# Minibinder mutations at the surface of an SH3b domain-containing protein

The target is an SH3b domain-containing protein from the Bacillus cereus group.

Target sequence: MWTHKDITYKLGGTDHEDPLDYLKSHGVSESKFRTDVLKAYNGHSVTVEAKPQPSESVTEASGVAYIDGFNVNLRSGPSTSNVVIRQLEKGESYKVWGKLGNWLNLGGNQWIYHDSSYIRYNSGKDESIIGKRVESKVNSLNYYNRPTWNKSYAAGTVDTGLGFTIIDKISVNGSPQYKVKNSRGNVFYITASLYYVQVK

Starting binder sequence: QPLPPVPELIENARRLLRRVRAAGGNKEKVVELAHSQEFHGLFLGMKQRNPKAYEKAAPRMADNMSAEQLEAELRRMLAELERQ

Predicted complex (target, then binder):
């Protein structure tokens, strides 16, 4: 169980394209949203001010995990060999800070296994575009080796009709990009402006 | 998303024009502006109000647009909006 101070914040996430555009249009900040989620939690407080411990393959994640089963194990690490700290109950919800495979980090050394039969995980991202193809609507559209608008980091261009597989949508200085991969799995970044691209 | 009214489109065009001028020829900032949600929203608002005038406009605004070209496009949109 988190306190308000135990959450690792990403302050001011409204300076770019936000997958929560509806909340932006109504003036809700990410910090207020996180506070509201925490206030919905019942009961137990654990003062753990830890980011996940460094380990290989742990990636940052966001969103909320909703417990939809009974006696759901909360473990000290992302493996069934890790000690069960306690059990979570249906109706509880927790902020997600990271992922390792199907394991969700709830902060510090607190992990649950994401099984859709008893966990509903809402990442806050528009997952409907993940795996879809983004294609250029113009010739010579730049794509980049990193999330930037600086053309010195362009990895190349794509002509009309060419594109990539979407793996994420991000904001770069307030303008949208897709994180993408080619057929070999190489990662690039391309505009997500629907002025220049379309999603199939 | 709901379409903004003409006075809001005028304000958006003027704000974008100021931002292009403030970029001072910084190419990275010009690219950022050309790919912004604000610029796309302005174009979409213009296109919905005058579809024939903007039927092919998206393809001609390539990713290599200069600050001068972006400014000229914004001035054209603003002039069109102000005639309404």
């Amino acid at each position: 169980m988190w306190t308000h101070k135990d959450i690792t914040y990403k302050l001011g996430g409204t300076d770019h394209e936000d997958p929560l555009d509806y909340l932006k249009s109504h003036g809700v900040s990410e910090s207020k949203f996180r506070t509201d989620v925490l206030k919905a939690y019942n009961g137990h407080s654990v003062t753990v001010e830890a980011k996940p411990q460094p380990s290989e393959s742990v990636t940052e994640a966001s969103g909320v995990a909703y417990i939809d089963g009974f006696n759901v194990n909360l473990r000290s690490g992302p493996s069934t060999s890790n000690v069960v700290i306690r059990q979570l109950e249906k109706g509880e919800s927790y902020k997600v800070w990271g992922k390792l495979g199907n394991w969700l980090n709830l902060g510090g050394n607190q992990w649950i296994y994401h099984d859709s039969s008893y966990i509903r995980y809402n990442s806050g991202k528009d997952e409907s575009i993940i795996g879809k193809r983004v294609e250029s609507k113009v010739n010579s559209l730049n794509y980049y080796n990193r999330p930037t608008w600086n053309k010195s980091y362009a990895a190349g261009t794509v002509d009309t009709g060419l594109g990539f597989t979407i793996i994420d949508k991000i904001s770069v200085n307030g303008s949208p990009q897709y994180k993408v991969k080619n057929s070999r799995g190489n990662v690039f970044y391309i505009t997500a402006s629907l002025y220049y691209v379309q999603v199939k | 998303q709901p379409l903004p009214p003409v006075p809001e489109l005028i304000e958006n065009a003027r704000r974008l024009l100021r931002r292009v001028r403030a970029a001072g020829g910084n190419k990275e900032k010009v690219v950022e502006l050309a790919h912004s949600q604000e610029f796309h929203g302005l174009f979409l608002g213009m296109k919905q109000r005058n579809p024939k005038a903007y039927e092919k406009a998206a393809p001609r605004m390539a990713d290599n647009m200069s600050a001068e070209q972006l400014e000229a496009e914004l001035r054209r949109m603003l002039a069109e909006l102000e005639r309404q």

All structures and effects on binding described here are computational predictions, not laboratory measurements.

## The surface around target Trp149

With H35Q/H40D, the binder is predicted to hold the target far less firmly than the starting design, which serves as the first template. In that template, binder His35 on helix 2 lies against target Trp149, Thr191 and Tyr196 and hydrogen-bonds to Thr191, while His40 on helix 3 meets target Leu194 and Tyr195. The mutant loses both imidazole rings and cannot be placed reliably on the target.

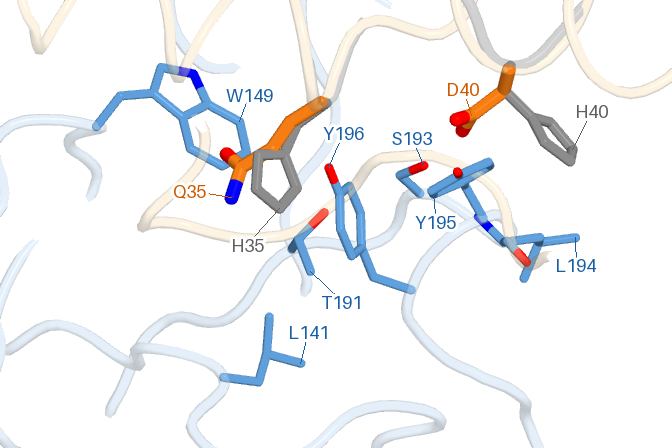
H35Q/H40D overlaid on the template pose, with old side chains in gray, new ones in orange and target residues, including Trp149, Thr191 and Tyr195, in blue. Each close-up shows one of several predicted models, with close polar atoms joined by dashes; only those that persist from model to model count as bonds in the text.

With the template as the baseline, H35Y sharply lowers predicted affinity. Tyrosine keeps an aromatic ring at binder position 35, yet no dependable binding mode emerges. The space bounded by target Trp149, Thr191 and Tyr196 may suit only a smaller ring.

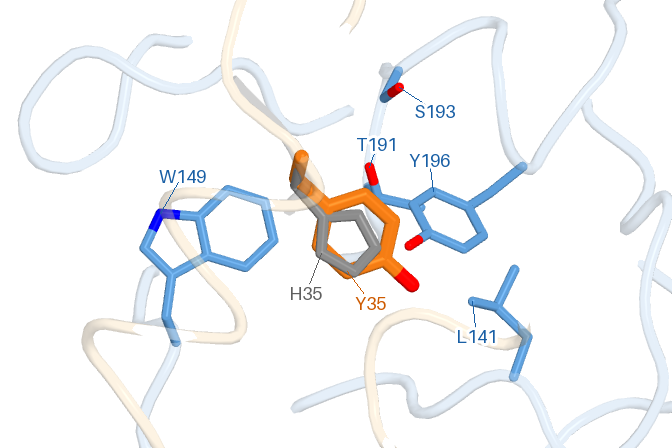
H35Y overlaid on the template pose beside target Trp149, Thr191 and Tyr196.

In the E28Q/A34L design, the modelled interaction is weakened. Binder Glu28 originally rests against target Trp149 and Asn150, and Ala34 only grazes target Tyr196. The mutations remove a charge and add bulk to helix 2, but the resulting pose is too uncertain to show which matters.

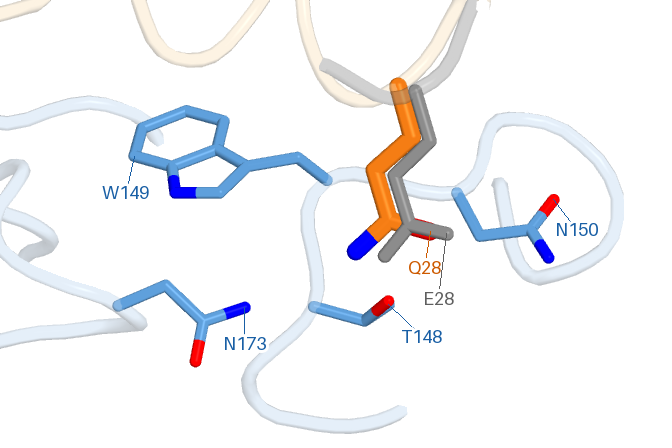
E28Q overlaid on the template pose near target Thr148, Trp149 and Asn150.

E28L is expected to impair binding. Leucine keeps the contact with target Trp149 but gives up Asn150, suggesting that this loop prefers a polar partner. The binder also shifts, and among other changes its Lys47 approaches the like-charged target Lys137.

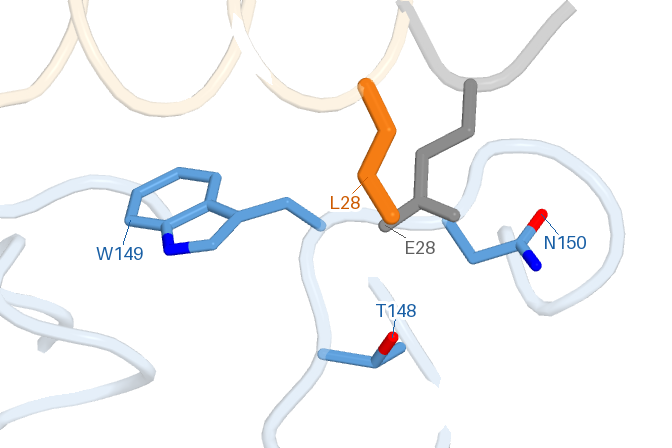
E28L beside target Thr148, Trp149 and Asn150.

With E32Q, the binder is predicted to hold the target far more firmly. Binder Glu32 already touches target Trp149 and Asn173 and makes a backbone hydrogen bond to Ser175. Glutamine retains these contacts and adds hydrogen bonds to Ser175 and the Asn173 backbone, plausibly because its amide can donate hydrogen bonds where a carboxylate only accepts them. Nearby, binder Glu28 gains a hydrogen bond to target Thr148, and the backbone of binder Ser36 gains one to Ser175. This design becomes the template.

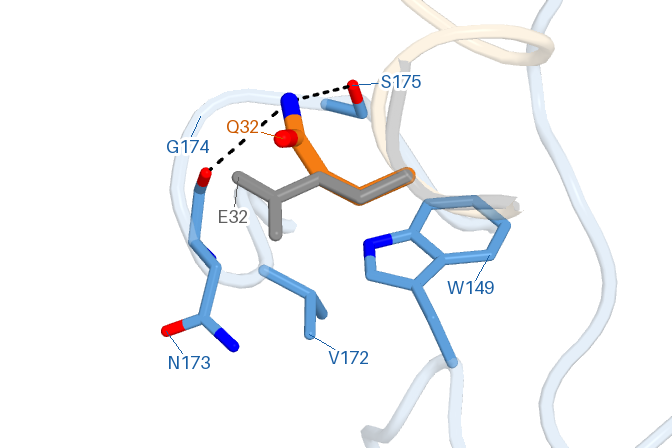
E32Q beside target Trp149, Asn173 and Ser175.

Relative to the new template, H35F/Q37L greatly lowers computed affinity and leaves no reliable pose. Phenylalanine cannot reproduce the hydrogen bond from binder His35 to target Thr191, and leucine replaces the helix 3 glutamine lying against target Pro176. The result for H35Y makes position 35 the likelier cause, although Q37L may contribute.

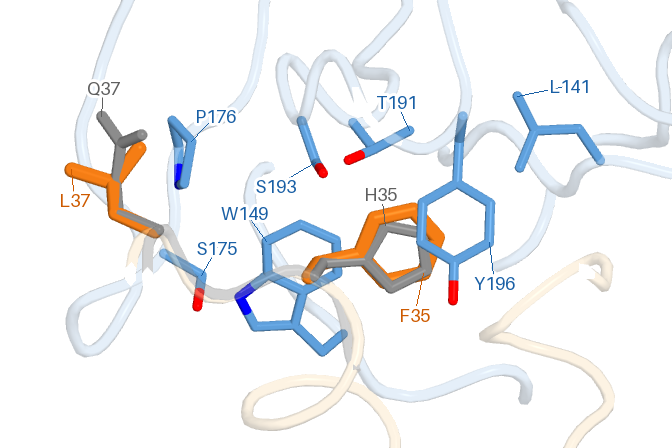
H35F/Q37L overlaid on the template pose near target Trp149, Pro176 and Thr191.

In the Q32H/M61W design, the predicted interaction is much weaker. Histidine may be unable to match the hydrogen bonds of binder Gln32 to target Asn173 and Ser175, while tryptophan adds bulk on helix 4 where Met61 only brushes target Tyr195 and Tyr196. Without a trustworthy pose, both explanations remain conjecture.

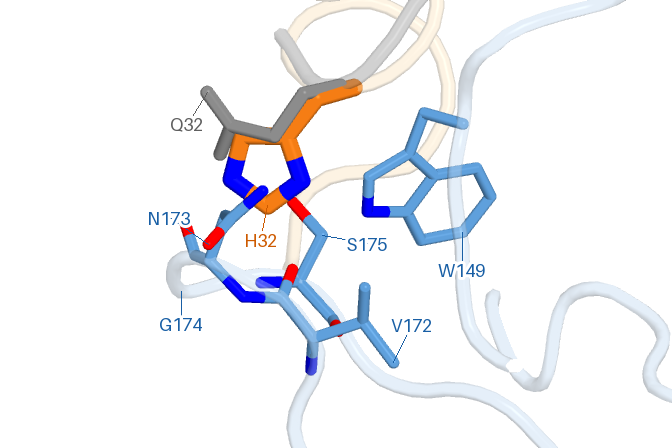
Q32H overlaid on the template pose near target Trp149, Asn173 and Ser175.

H35Q/H40D, now made alongside Gln32, is expected to impair binding severely. Again the binder finds no well-defined position, so the added hydrogen bonds apparently cannot compensate for replacing the histidines that face target Thr191 and Leu194.

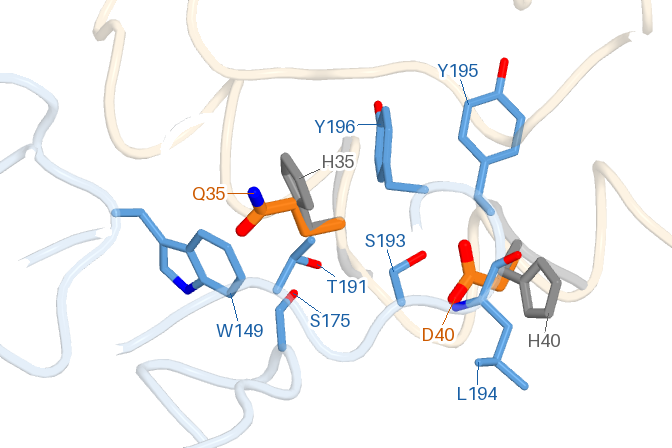
H35Q/H40D overlaid on the template pose near target Trp149, Thr191, Leu194 and Tyr195.

With V31I/Q32I, the modelled binder holds the target far less firmly. Binder Ile31 touches target Lys151 as well as Trp149, the partner of Val31. Ile32 keeps the Trp149 contact and the backbone hydrogen bond to target Ser175, but loses the side-chain bonds to Asn173 and Ser175. Bonds from binder Glu28 to target Thr148 and from binder Asp63 to Lys151 also disappear. Hydrophobic contact seems a poor substitute for this polar network, though neither mutation is tested alone.

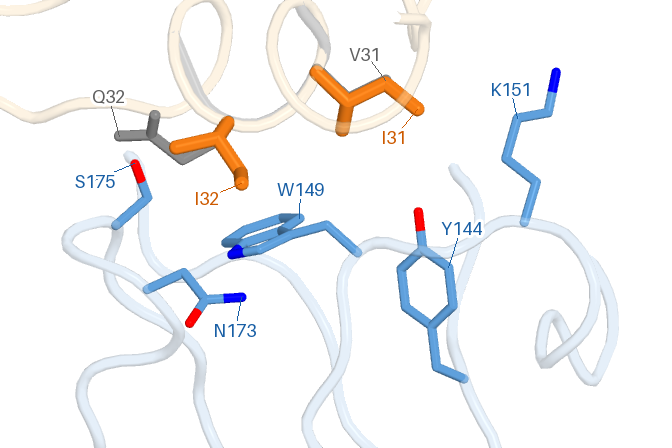
V31I/Q32I near target Trp149, Lys151, Asn173 and Ser175, with the template overlaid on the new pose.

## The periphery around target Val138, Asn142 and Tyr195

With the template as the baseline, N26D/P59Q raises predicted affinity. Binder position 26 lies in a loop and has no persistent target contact before or after mutation. Pro59 on helix 4 touches target Val138 and Tyr195, whereas Gln59 has no stable partner, and binder Asn64 gains a hydrogen bond to target Asn142. These contacts explain little of the gain, though removing a proline may favor the helix. Both mutations are carried forward.

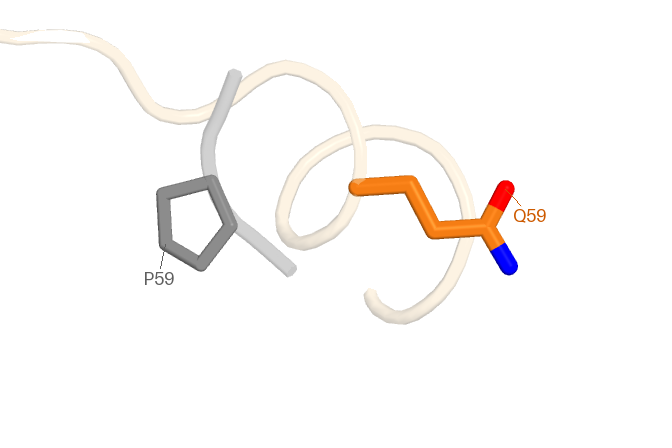
P59Q with the template overlaid on the new pose and no target residue near enough to be drawn.

In the F39I/N64S design, the computed interaction is greatly weakened, and the binder's placement becomes uncertain. Isoleucine removes the helix 3 aromatic ring that meets target Tyr195, and serine in the binder loop may be too short to reach target Asn142 as Asn64 does. Either change could be responsible.

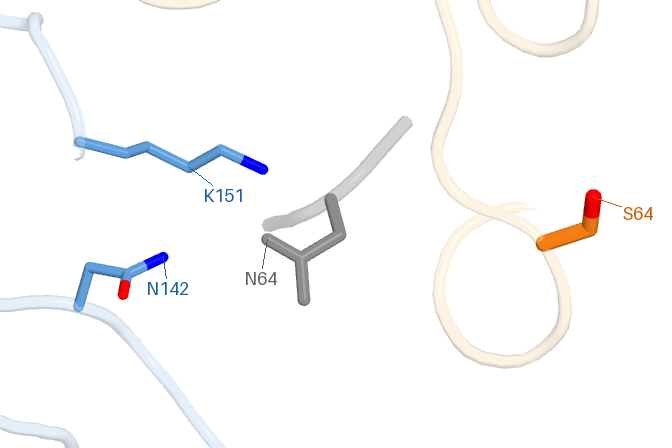
N64S overlaid on the template pose near target Asn142 and Lys151.

K27S/F43G is expected to improve binding. Neither lysine nor serine at binder position 27 contacts the target consistently, and Gly43 on helix 3 scarcely reaches target Tyr195, against which Phe43 rests. The binder shifts, bringing its Tyr54 and Ala58 onto Tyr195 and its Gln59 onto target Val138, while Met61 leaves both residues and Asp63 leaves target Leu141. Removing the large ring may let helix 4 settle more favorably, but K27S could also contribute. This design becomes the template.

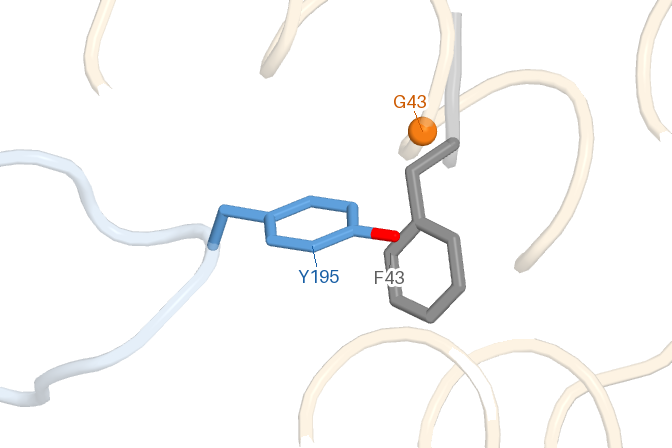
F43G beside target Tyr195.

With A34F/A58R, the binder is predicted to hold the target far less firmly. Binder Ala34 makes a backbone hydrogen bond to target Tyr196, and Ala58 sits against target Tyr195. Such close approaches probably leave little room for large side chains, although the mutant yields no reliable structure to confirm crowding at either site.

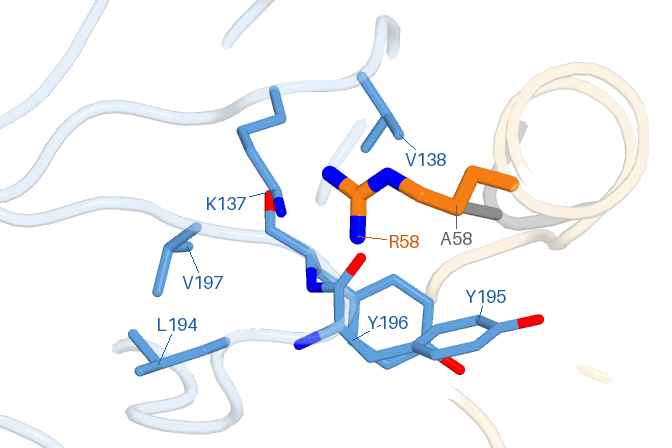
A58R overlaid on the template pose near target Lys137, Val138 and Tyr195.

## The target segment from Thr191 to Tyr196

Against the current template, H35Q/H40D sharply lowers predicted affinity and again gives no dependable pose. The two binder histidines keep their original target partners through the template's shift, which suggests that the rearranged interface still relies on at least one of them.

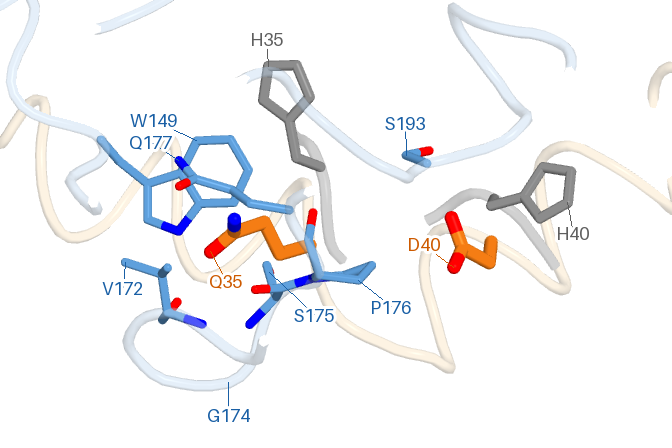
H35Q/H40D overlaid on the template pose near target Trp149, Ser175 and Ser193.

In the V31Q/H40D design, the modelled interaction is weakened. Binder Gln31 stays on target Trp149 but trades the valine's contact with Lys151 for a hydrogen bond to Tyr144. Where His40 lies against target Leu194 and Tyr195, Asp40 hydrogen-bonds to their backbone, as carboxylates often do at loops. Binder Met61 and Asp63 gain contacts, while Ala34, Ala58 and Gln59 lose some, so the new bonds may come at the expense of the fit elsewhere.

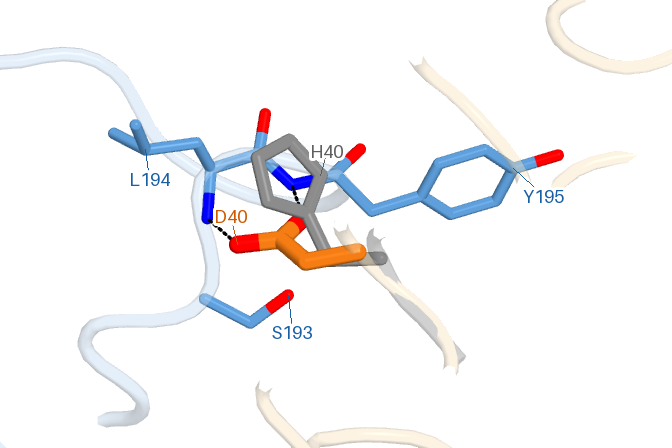
H40D beside target Ser193, Leu194 and Tyr195.

H35Q alone is expected to impair binding severely. Glutamine nevertheless keeps the histidine's contacts with target Trp149, Thr191 and Tyr196, including the hydrogen bond. Binder Ser36 loses its backbone bond to target Ser175, and binder Lys47 nears target Lys137. The local contacts do not explain so large a loss, but taken with the tyrosine and phenylalanine designs, it suggests a need for histidine's combination of a compact, flat ring and polarity.

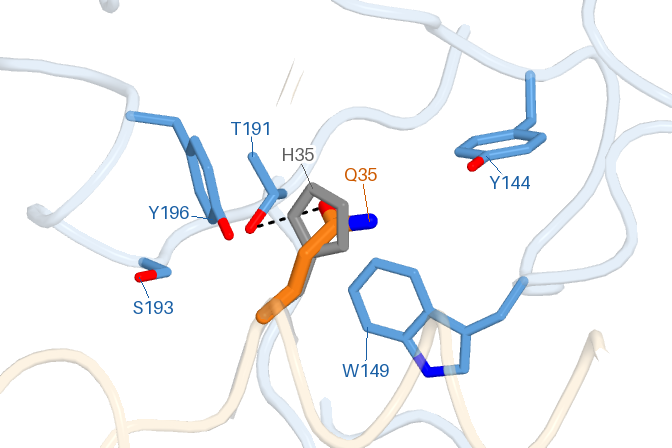
H35Q near target Trp149, Thr191 and Tyr196, with the template overlaid on the new pose.

With H40D/Y54M, the binder is predicted to hold the target far less firmly. Binder Asp40 exchanges the histidine's packing against target Leu194 and Tyr195 for hydrogen bonds to their backbone and to Ser193. Met54 touches Tyr195 as Tyr54 does, but binder Gln59 leaves target Val138 and binder Lys47 again approaches target Lys137. Losing both rings around Tyr195 may outweigh the new bonds, though the mutations' separate effects are unknown.

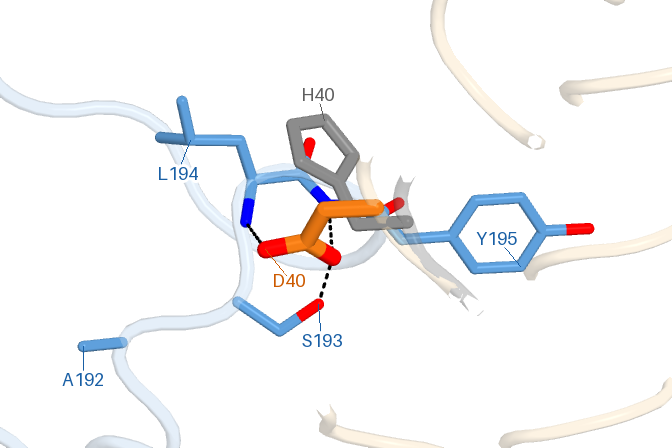
H40D beside target Ser193, Leu194 and Tyr195.

## The interface as a whole

The highest-ranked design carries N26D/K27S/E32Q/F43G/P59Q and is predicted to bind far more strongly than the starting design.

Final binder sequence: QPLPPVPELIENARRLLRRVRAAGGDSEKVVQLAHSQEFHGLGLGMKQRNPKAYEKAAQRMADNMSAEQLEAELRRMLAELERQ

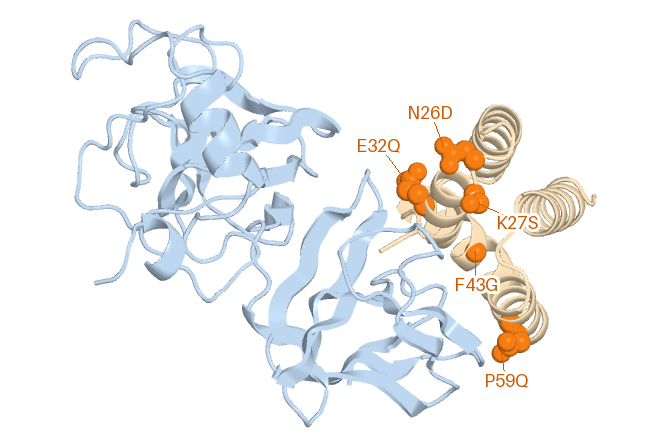
The final complex, with the target in pale blue, the binder in pale orange and side chains that differ from the start as orange spheres.

The predictions favor a binder whose helix 2 lays Glu28, Val31, Gln32 and His35 against target Trp149. The clearest preferences, each supported by a single mutation, are glutamine at 32, whose amide bonds to target Asn173 and Ser175, and histidine at 35, beside target Thr191 and Tyr196. At position 28, glutamate is preferred to leucine.

Around target Tyr195, the favored binder keeps the rings of Phe39, His40 and Tyr54 and small residues at 43 and 58, with Ala34 beside target Tyr196 and Gln59 against target Val138 and Asn139. These preferences are less certain because they rest on paired mutations.

The predictions argue against replacing binder His35 or Gln32, introducing aspartate at 40 in the combinations tried, or enlarging Ala34 and Ala58 together. Poses that bring binder Lys47 near target Lys137 also accompany weaker predicted binding, and an added hydrogen bond appears most useful when the surrounding packing is preserved.